Designing a minibinder against a DUF7079 domain

The target is a DUF7079 domain-containing protein from Bacteroidota.

Target sequence: MIDHQDIEIRTPVWIALSEFYLDTELTNEDFDRIAAIFQNSGLTLKELKEIDLFEVFTFLQPNLLSIAGAWSGFEEEWLLAHCEKRYRRRKNILHRLNCKFWNIFFYWMRRNCWEQIEKRMSII

Starting binder: MSPKEKIFAAIGLIITMIILLIEAEIEIAKYDGDDDDEYYYYRRYVLYRLLYKFSFNIRKFLRQ

A model of the two together, with the target as the first chain:
Amino acid sequence: MIDHQDIEIRTPVWIALSEFYLDTELTNEDFDRIAAIFQNSGLTLKELKEIDLFEVFTFLQPNLLSIAGAWSGFEEEWLLAHCEKRYRRRKNILHRLNCKFWNIFFYWMRRNCWEQIEKRMSII
Amino acid sequence: MSPKEKIFAAIGLIITMIILLIEAEIEIAKYDGDDDDEYYYYRRYVLYRLLYKFSFNIRKFLRQ
Repeated sequence: MIDHQDIEIRTPVWIALSEFYLDTELTNEDFDRIAAIFQNSGLTLKELKEIDLFEVFTFLQPNLLSIAGAWSGFEEEWLLAHCEKRYRRRKNILHRLNCKFWNIFFYWMRRNCWEQIEKRMSII
Repeated sequence: MSPKEKIFAAIGLIITMIILLIEAEIEIAKYDGDDDDEYYYYRRYVLYRLLYKFSFNIRKFLRQ
């Protein structure tokens, strides 16, 4: 019903969030660009963190656990298809519990990314 | 980080290190040639990737 609008708003956000899961260090310029994308989305920091946790994290975390993980980017069609799948399950209680459970163990891998974004969004 | 959060993060690091070790063993096992010199260089390449991932993850862990 409103899924079309939700997906349109989320599309640039999913792509930006995916960068937190690459096998490379993001630069200050990367964080500036990502923060601008987040600001332009109209979503709150809380909403962005929920999209990350329930729509992106369980799909892309395995890249950070891989010996041969992607370091420059994920293929966009593939990325968006899998994020949309998780979007459709975002309210499912078992999915949410699974995401929260694994996040307890692995949030530290992207904690700095969120600290960098929070710094930029609190200034603006 | 709270002490409890540090314990869970440490468990996550251990899980990550174990997964990386298993993947390295599997990747080396995929080599199906019979050239000993080529096998040696392939094995060293996989070990370099493993060391990169260990260093990367340890640095992220200590940053918290």

All structures and binding effects described here are computed, not measured.

Trial 1. Problem: What is the call on L50W with Q64H in the starting binder, the first parent sequence: keep, cut or indifferent? Solution: Cut; predicted binding worsens sharply. In the second helix, W50 lies against target I67 just as leucine does, so the bulkier ring finds no new partner. At the binder's tail, H64 rests on target R111, which glutamine only grazes. These contacts do not explain the loss.

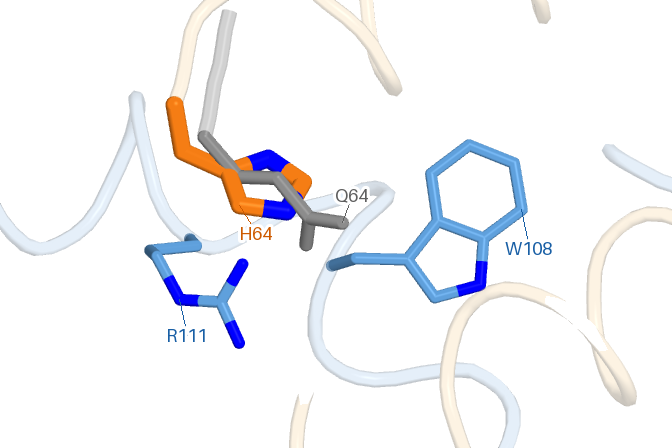
Q64H beside target W108 and R111, with the old side chain in gray, the new one in orange and target residues in blue. In every panel, a dashed line is a polar contact in that particular model; the description keeps to bonds found in a majority of the models.

Trial 2. Problem: Do L20M and E23W make a worse binder than the parent sequence? Solution: Yes, it is predicted to bind worse. Both sit in the first helix. M20 still meets target I67 but trades S66 for L65. W23 reaches target A68, yet gives up the hydrogen bond from binder E23 to the I67 backbone. Exposed loop backbone may need a polar partner more than a large ring, though either substitution could be responsible.

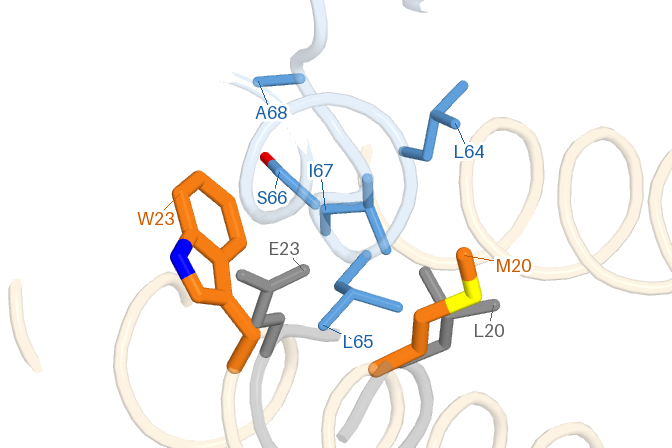
E23W and L20M beside target L64, L65, S66, I67 and A68.

Trial 3. Problem: Would the binder bind better or worse after G12P and R63A? Solution: Much worse, according to the prediction. P12 presses against target F105 and W108, which glycine hardly reaches, but proline lacks the backbone NH that a helix needs. Distortion could explain why binder M1, F8 and A9 all lose contacts. Near the end of the second helix, A63 also forfeits arginine's salt bridge to target E25 and its contact with N112. Both changes are plausibly costly.

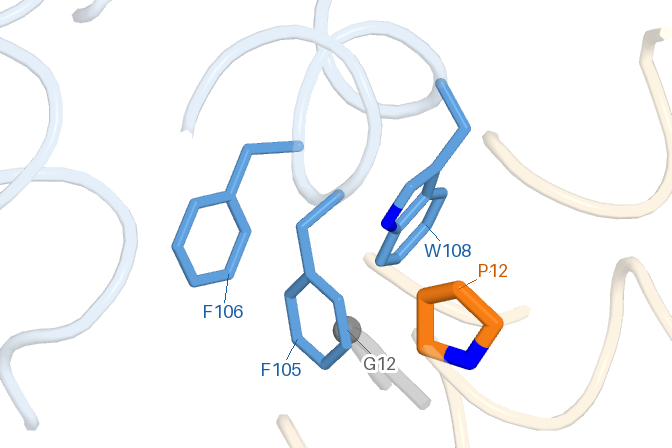
G12P beside target F105, F106 and W108.

Trial 4. Problem: Can you tell whether E23Q with N57L improves or worsens binding? Solution: The pair improves predicted binding and enters the parent sequence. Unlike glutamate, glutamine can donate hydrogen bonds as well as accept them, and binder Q23 bonds to the target backbone at L65 in addition to I67. In the second helix, L57 settles against target M109, a greasy partner that asparagine only brushes. Binder I15 and I19 lose contacts, apparently at an acceptable price. The credit cannot be divided between the substitutions.

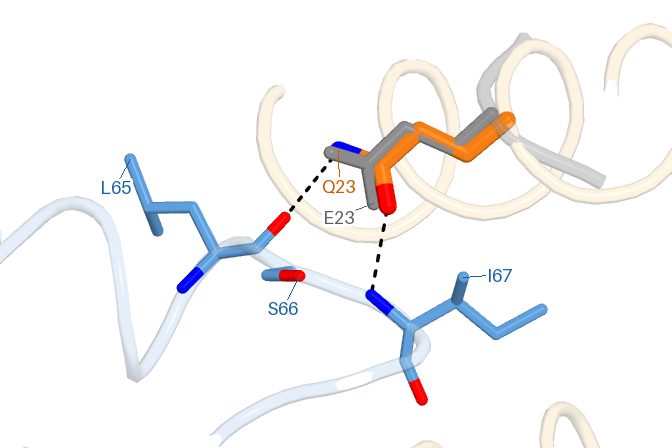
E23Q beside target L65, S66 and I67.

Trial 5. Problem: True or false: the T16I, Q64V variant binds less tightly than the parent sequence. Solution: True, it is predicted to bind far less tightly. I16, in the first helix, meets the same target L65 and M109 as threonine. In the current parent, binder Q64 hydrogen-bonds to target R111 and the W108 backbone; valine's side chain cannot, and only the nonpolar contact with W108 remains. Binder Y52, L57 and R59 also lose interactions, so the cost may extend beyond the tail.

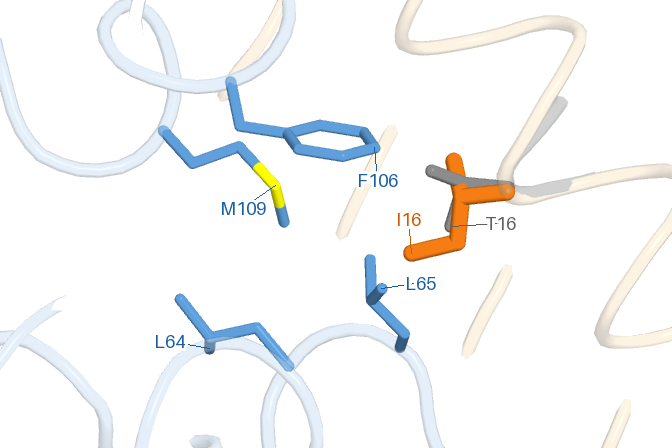
T16I beside target L64, L65, F106 and M109.

Trial 6. Problem: Should F8L, G12V, K30N and Q64N together be considered a gain-of-binding variant? Solution: Yes, it gains predicted binding and becomes the parent sequence. V12 nestles among target F105, F106 and W108, filling space that glycine leaves open. Nearby, L8 keeps target F105 but lets go of I104. Binder N64 preserves glutamine's hydrogen bonds with a shorter amide, and position 30 has no stable contact before or after. Filling the aromatic patch is an appealing explanation, but this trial does not isolate it.

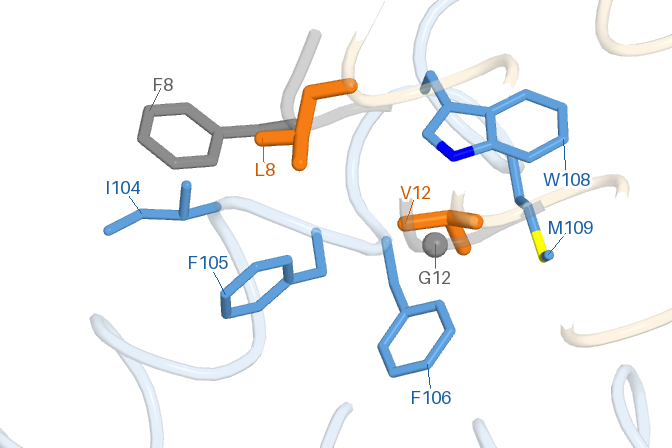
G12V and F8L beside target I104, F105, F106, W108 and M109.

Trial 7. Problem: Keep, cut or indifferent: what is the call on V46L with Y48E? Solution: Indifferent; predicted binding is about flat, and the parent sequence stays. Both lie in the second helix. Position 46 only skims target I67 as either valine or leucine, and neither tyrosine nor glutamate at 48 engages the target steadily. Their place outside the main interface probably explains why even a new charge is tolerated.

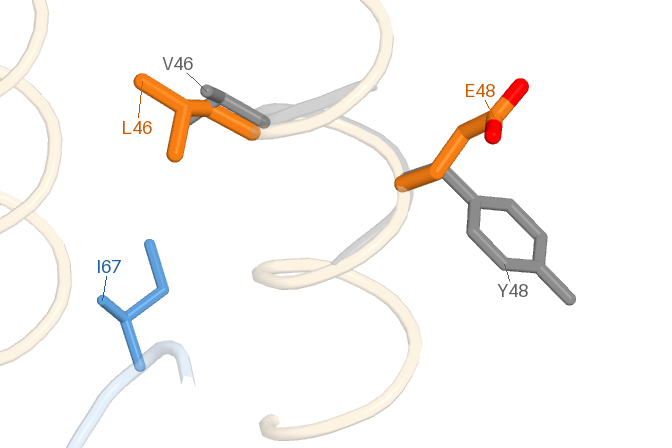
V46L and Y48E shown with target I67.

Trial 8. Problem: Is the binder worse than the parent sequence after V12S and T16S? Solution: No, it is expected to bind about the same, and neither substitution is carried forward. S12 loses target F106 but stays against F105 and W108, adding hydrogen bonds to W108 and the F105 backbone. S16 retains only a faint touch on target L65. The new polar bonds may offset the lost packing, which suggests that position 12 need not be strictly hydrophobic.

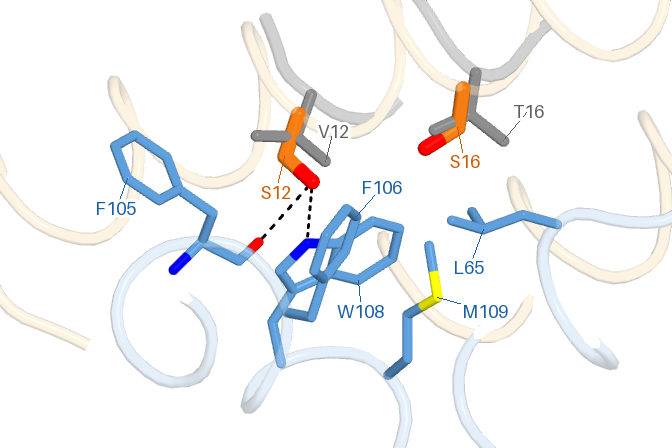
V12S and T16S beside target L65, F105, F106, W108 and M109.

Trial 9. Problem: After L57A and R59H, would the binder bind more tightly or less? Solution: Far less tightly in the prediction, which yields no reliable bound arrangement, so the new contacts are unknown. In the parent sequence, L57 leans on target M109 and R59 forms a salt bridge with target E25. Alanine has less reach than leucine, and histidine is shorter than arginine and usually uncharged, so the second helix may lose both holds.

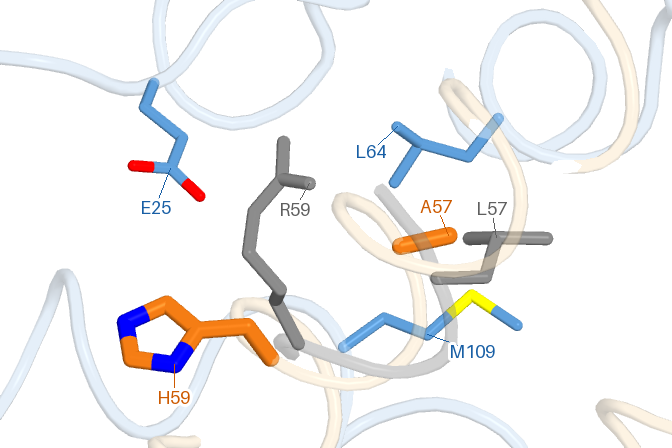
L57A and R59H overlaid on the parent's pose, with target E25, L64 and M109.

Trial 10. Problem: Does Q23M with A24S improve or worsen binding? Solution: It greatly worsens predicted binding, and the binder cannot be placed with confidence. Methionine is close to glutamine in size but lacks the amide that bonds to the target backbone at L65 and I67. Binder A24 is only marginally in touch with I67, making position 23 the likelier cause, although serine also favors a helix less than alanine does.

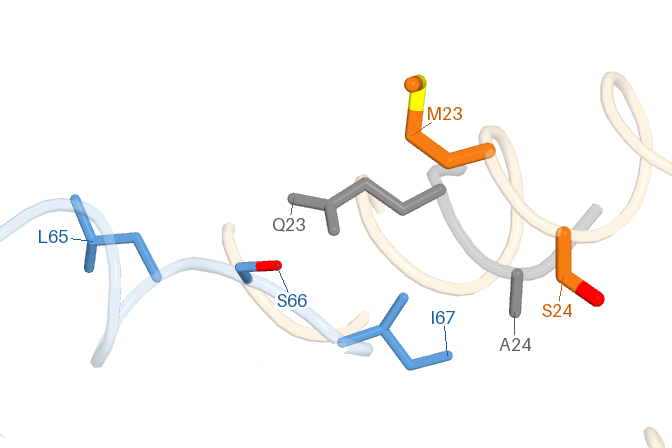
Q23M and A24S overlaid on the parent's pose, with target L65, S66 and I67.

Trial 11. Problem: True or false: Q23M with F61L binds less tightly than the parent sequence. Solution: True; predicted binding is much weaker, with no trustworthy model of the complex. In the second helix, F61L removes an aromatic ring that rests against target W108, while Q23M again removes the amide. The same result with two different companions strengthens the case against methionine at binder position 23, but leaves the effect of F61L unknown.

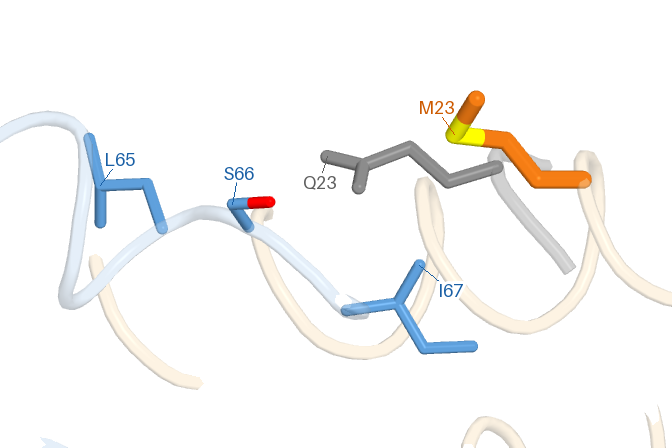
Q23M overlaid on the parent's pose, with target L65, S66 and I67.

Trial 12. Problem: Does A24V with R63K count as a gain-of-binding variant? Solution: No, the predicted effect is roughly neutral, and the parent sequence is retained. Binder V24 makes fuller contact with target I67 than alanine does, without evident benefit. Binder K63 reproduces arginine's salt bridge to target E25 and its contact with N112. Beside the loss in the trial containing R63A, this suggests that either long, positive side chain can serve here.

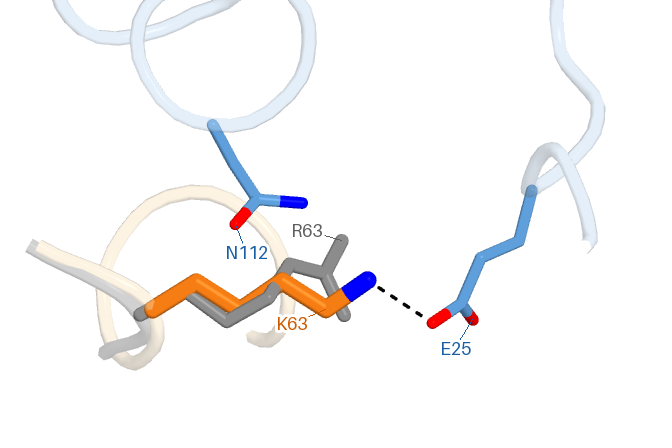
R63K beside target E25 and N112.

Trial 13. Problem: What is the call on L13G, L20A, R49Q and R59N together: keep, cut or indifferent? Solution: Cut; predicted binding drops steeply, and no dependable pose emerges. Shrinking the leucines removes side chains that cover target W108 (from position 13) and S66 and I67 (from position 20). The amides cannot replace the salt bridges from R49 to target D23 and from R59 to target E25. Packing and charge are removed together, so no one substitution can be blamed.

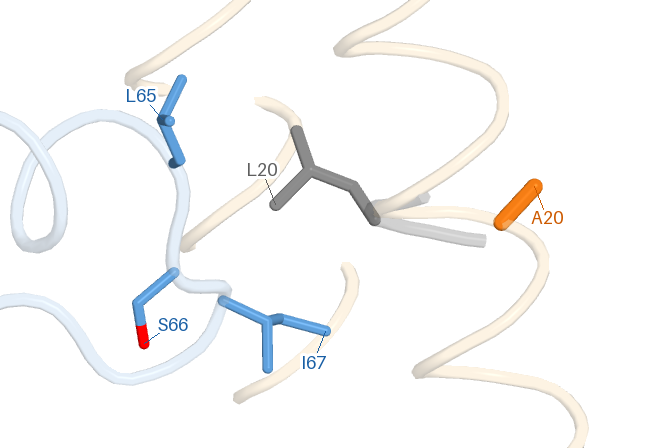
L20A overlaid on the parent's pose, with target L65, S66 and I67.

Trial 14. Problem: Do A24L, R49I, F56R and R59H make a worse binder than the parent sequence? Solution: Yes, far worse by prediction, with the binding position left uncertain. I49 can supply neither arginine's salt bridge to target D23 nor its hydrogen bonds to the I67 and G69 backbone. H59 probably weakens the pairing with target E25, and L24 adds bulk near I67. F56R replaces a ring lying across target D23, T24 and E25; its charge might suit that acidic loop, but does not rescue this combination.

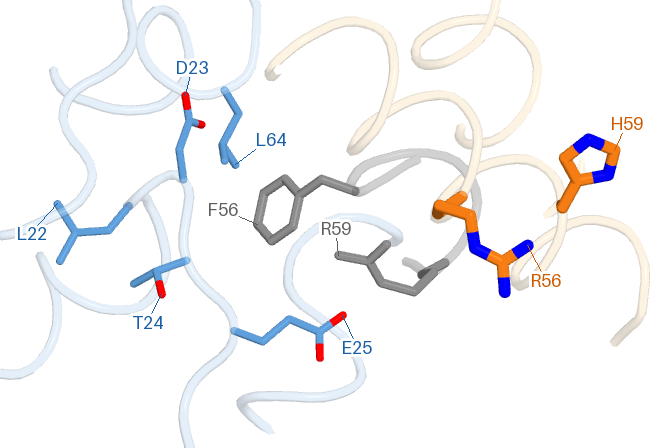
F56R and R59H overlaid on the parent's pose, with target L22, D23, T24, E25 and L64.

Trial 15. Problem: Would the binder bind better or worse after F61K and N64Y? Solution: Worse, the prediction indicates. K61 still lies along target W108, but offers a flexible, charged chain in place of a ring. Binder Y64 touches target W108 and R111 without asparagine's hydrogen bonds, and binder M1 loses R111. The result fits a preference for an amide at the tail, though lysine may contribute to the loss.

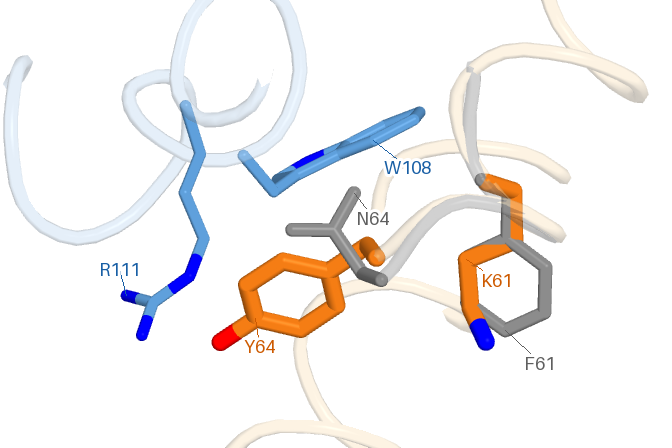
N64Y and F61K beside target W108 and R111.

Trial 16. Problem: Can you tell whether E27F with Y52E helps or harms binding? Solution: It harms predicted binding severely, leaving no credible placement of the binder. F27 puts a large ring in the first helix where glutamate scarcely reaches target I67. Y52E removes the tyrosine that hydrogen-bonds to the backbone of target D23 and brings a negative charge toward that acidic loop. Repulsion is a reasonable but unconfirmed explanation.

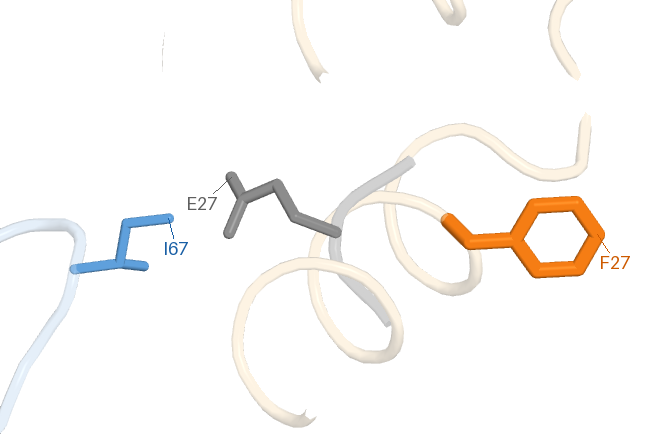
E27F overlaid on the parent's pose, with target I67.

Trial 17. Problem: True or false: the L8P, V12I, L20R, R49L variant binds less tightly than the parent sequence. Solution: True, it is predicted to bind much less tightly, and its pose is unresolved. P8 may disrupt the first helix beside target F105, while I12 modestly enlarges the side chain in the aromatic patch. R20 places a charge where leucine meets target S66 and I67. L49 cannot make arginine's bonds to target D23 and the loop backbone. Several of these could account for the result.

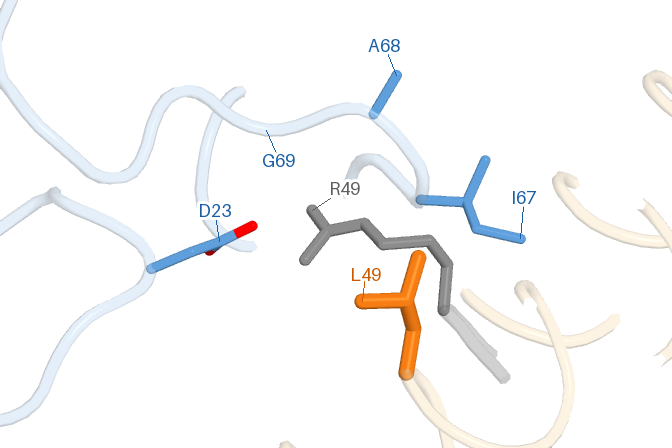
R49L overlaid on the parent's pose, with target D23, I67, A68 and G69.

The best design overall is the parent sequence from trial 6, which carries F8L, G12V, E23Q, K30N, N57L and Q64N. It has a confidently modelled interface and is predicted to bind better than the starting binder.

Final binder: MSPKEKILAAIVLIITMIILLIQAEIEIANYDGDDDDEYYYYRRYVLYRLLYKFSFLIRKFLRN

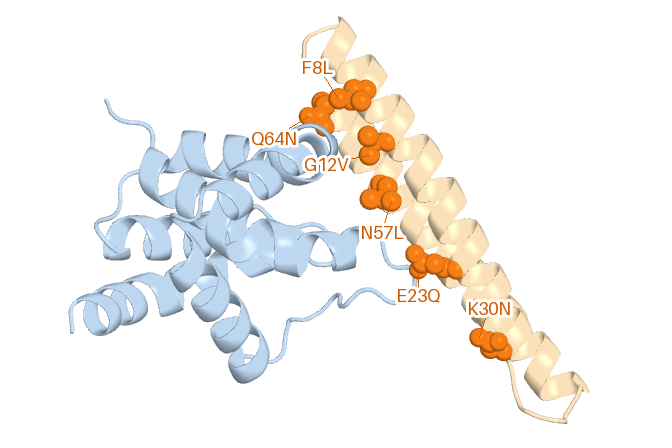
The whole final complex, with the target in pale blue, the binder in pale orange and side chains that differ from the start as orange spheres.

What does this target want from a binder? With the caution that every trial combines substitutions, the predictions favor mostly nonpolar side chains against target F105, F106, W108 and M109: binder L8, L13, L57 and F61, with a compact valine or serine at 12. At the tail, they favor an amide at binder position 64 that can bond to target R111 and the W108 backbone.

Along the target loop around I67, they favor leucines at binder positions 20 and 50, together with side chains that hydrogen-bond to the backbone, notably Q23, R49 and K53. Target D23 and E25 call for positive partners: binder R49 and K53 for the former, R59 and either arginine or lysine at 63 for the latter. Binder Y52 and F56 complete the hold on that acidic loop.

The predictions argue against proline in the first helix, negative charge at binder position 52, stripping away the salt bridges, and exchanging the amides at binder positions 23 and 64 for greasy or aromatic side chains. Binder positions 46 and 48 appear more forgiving.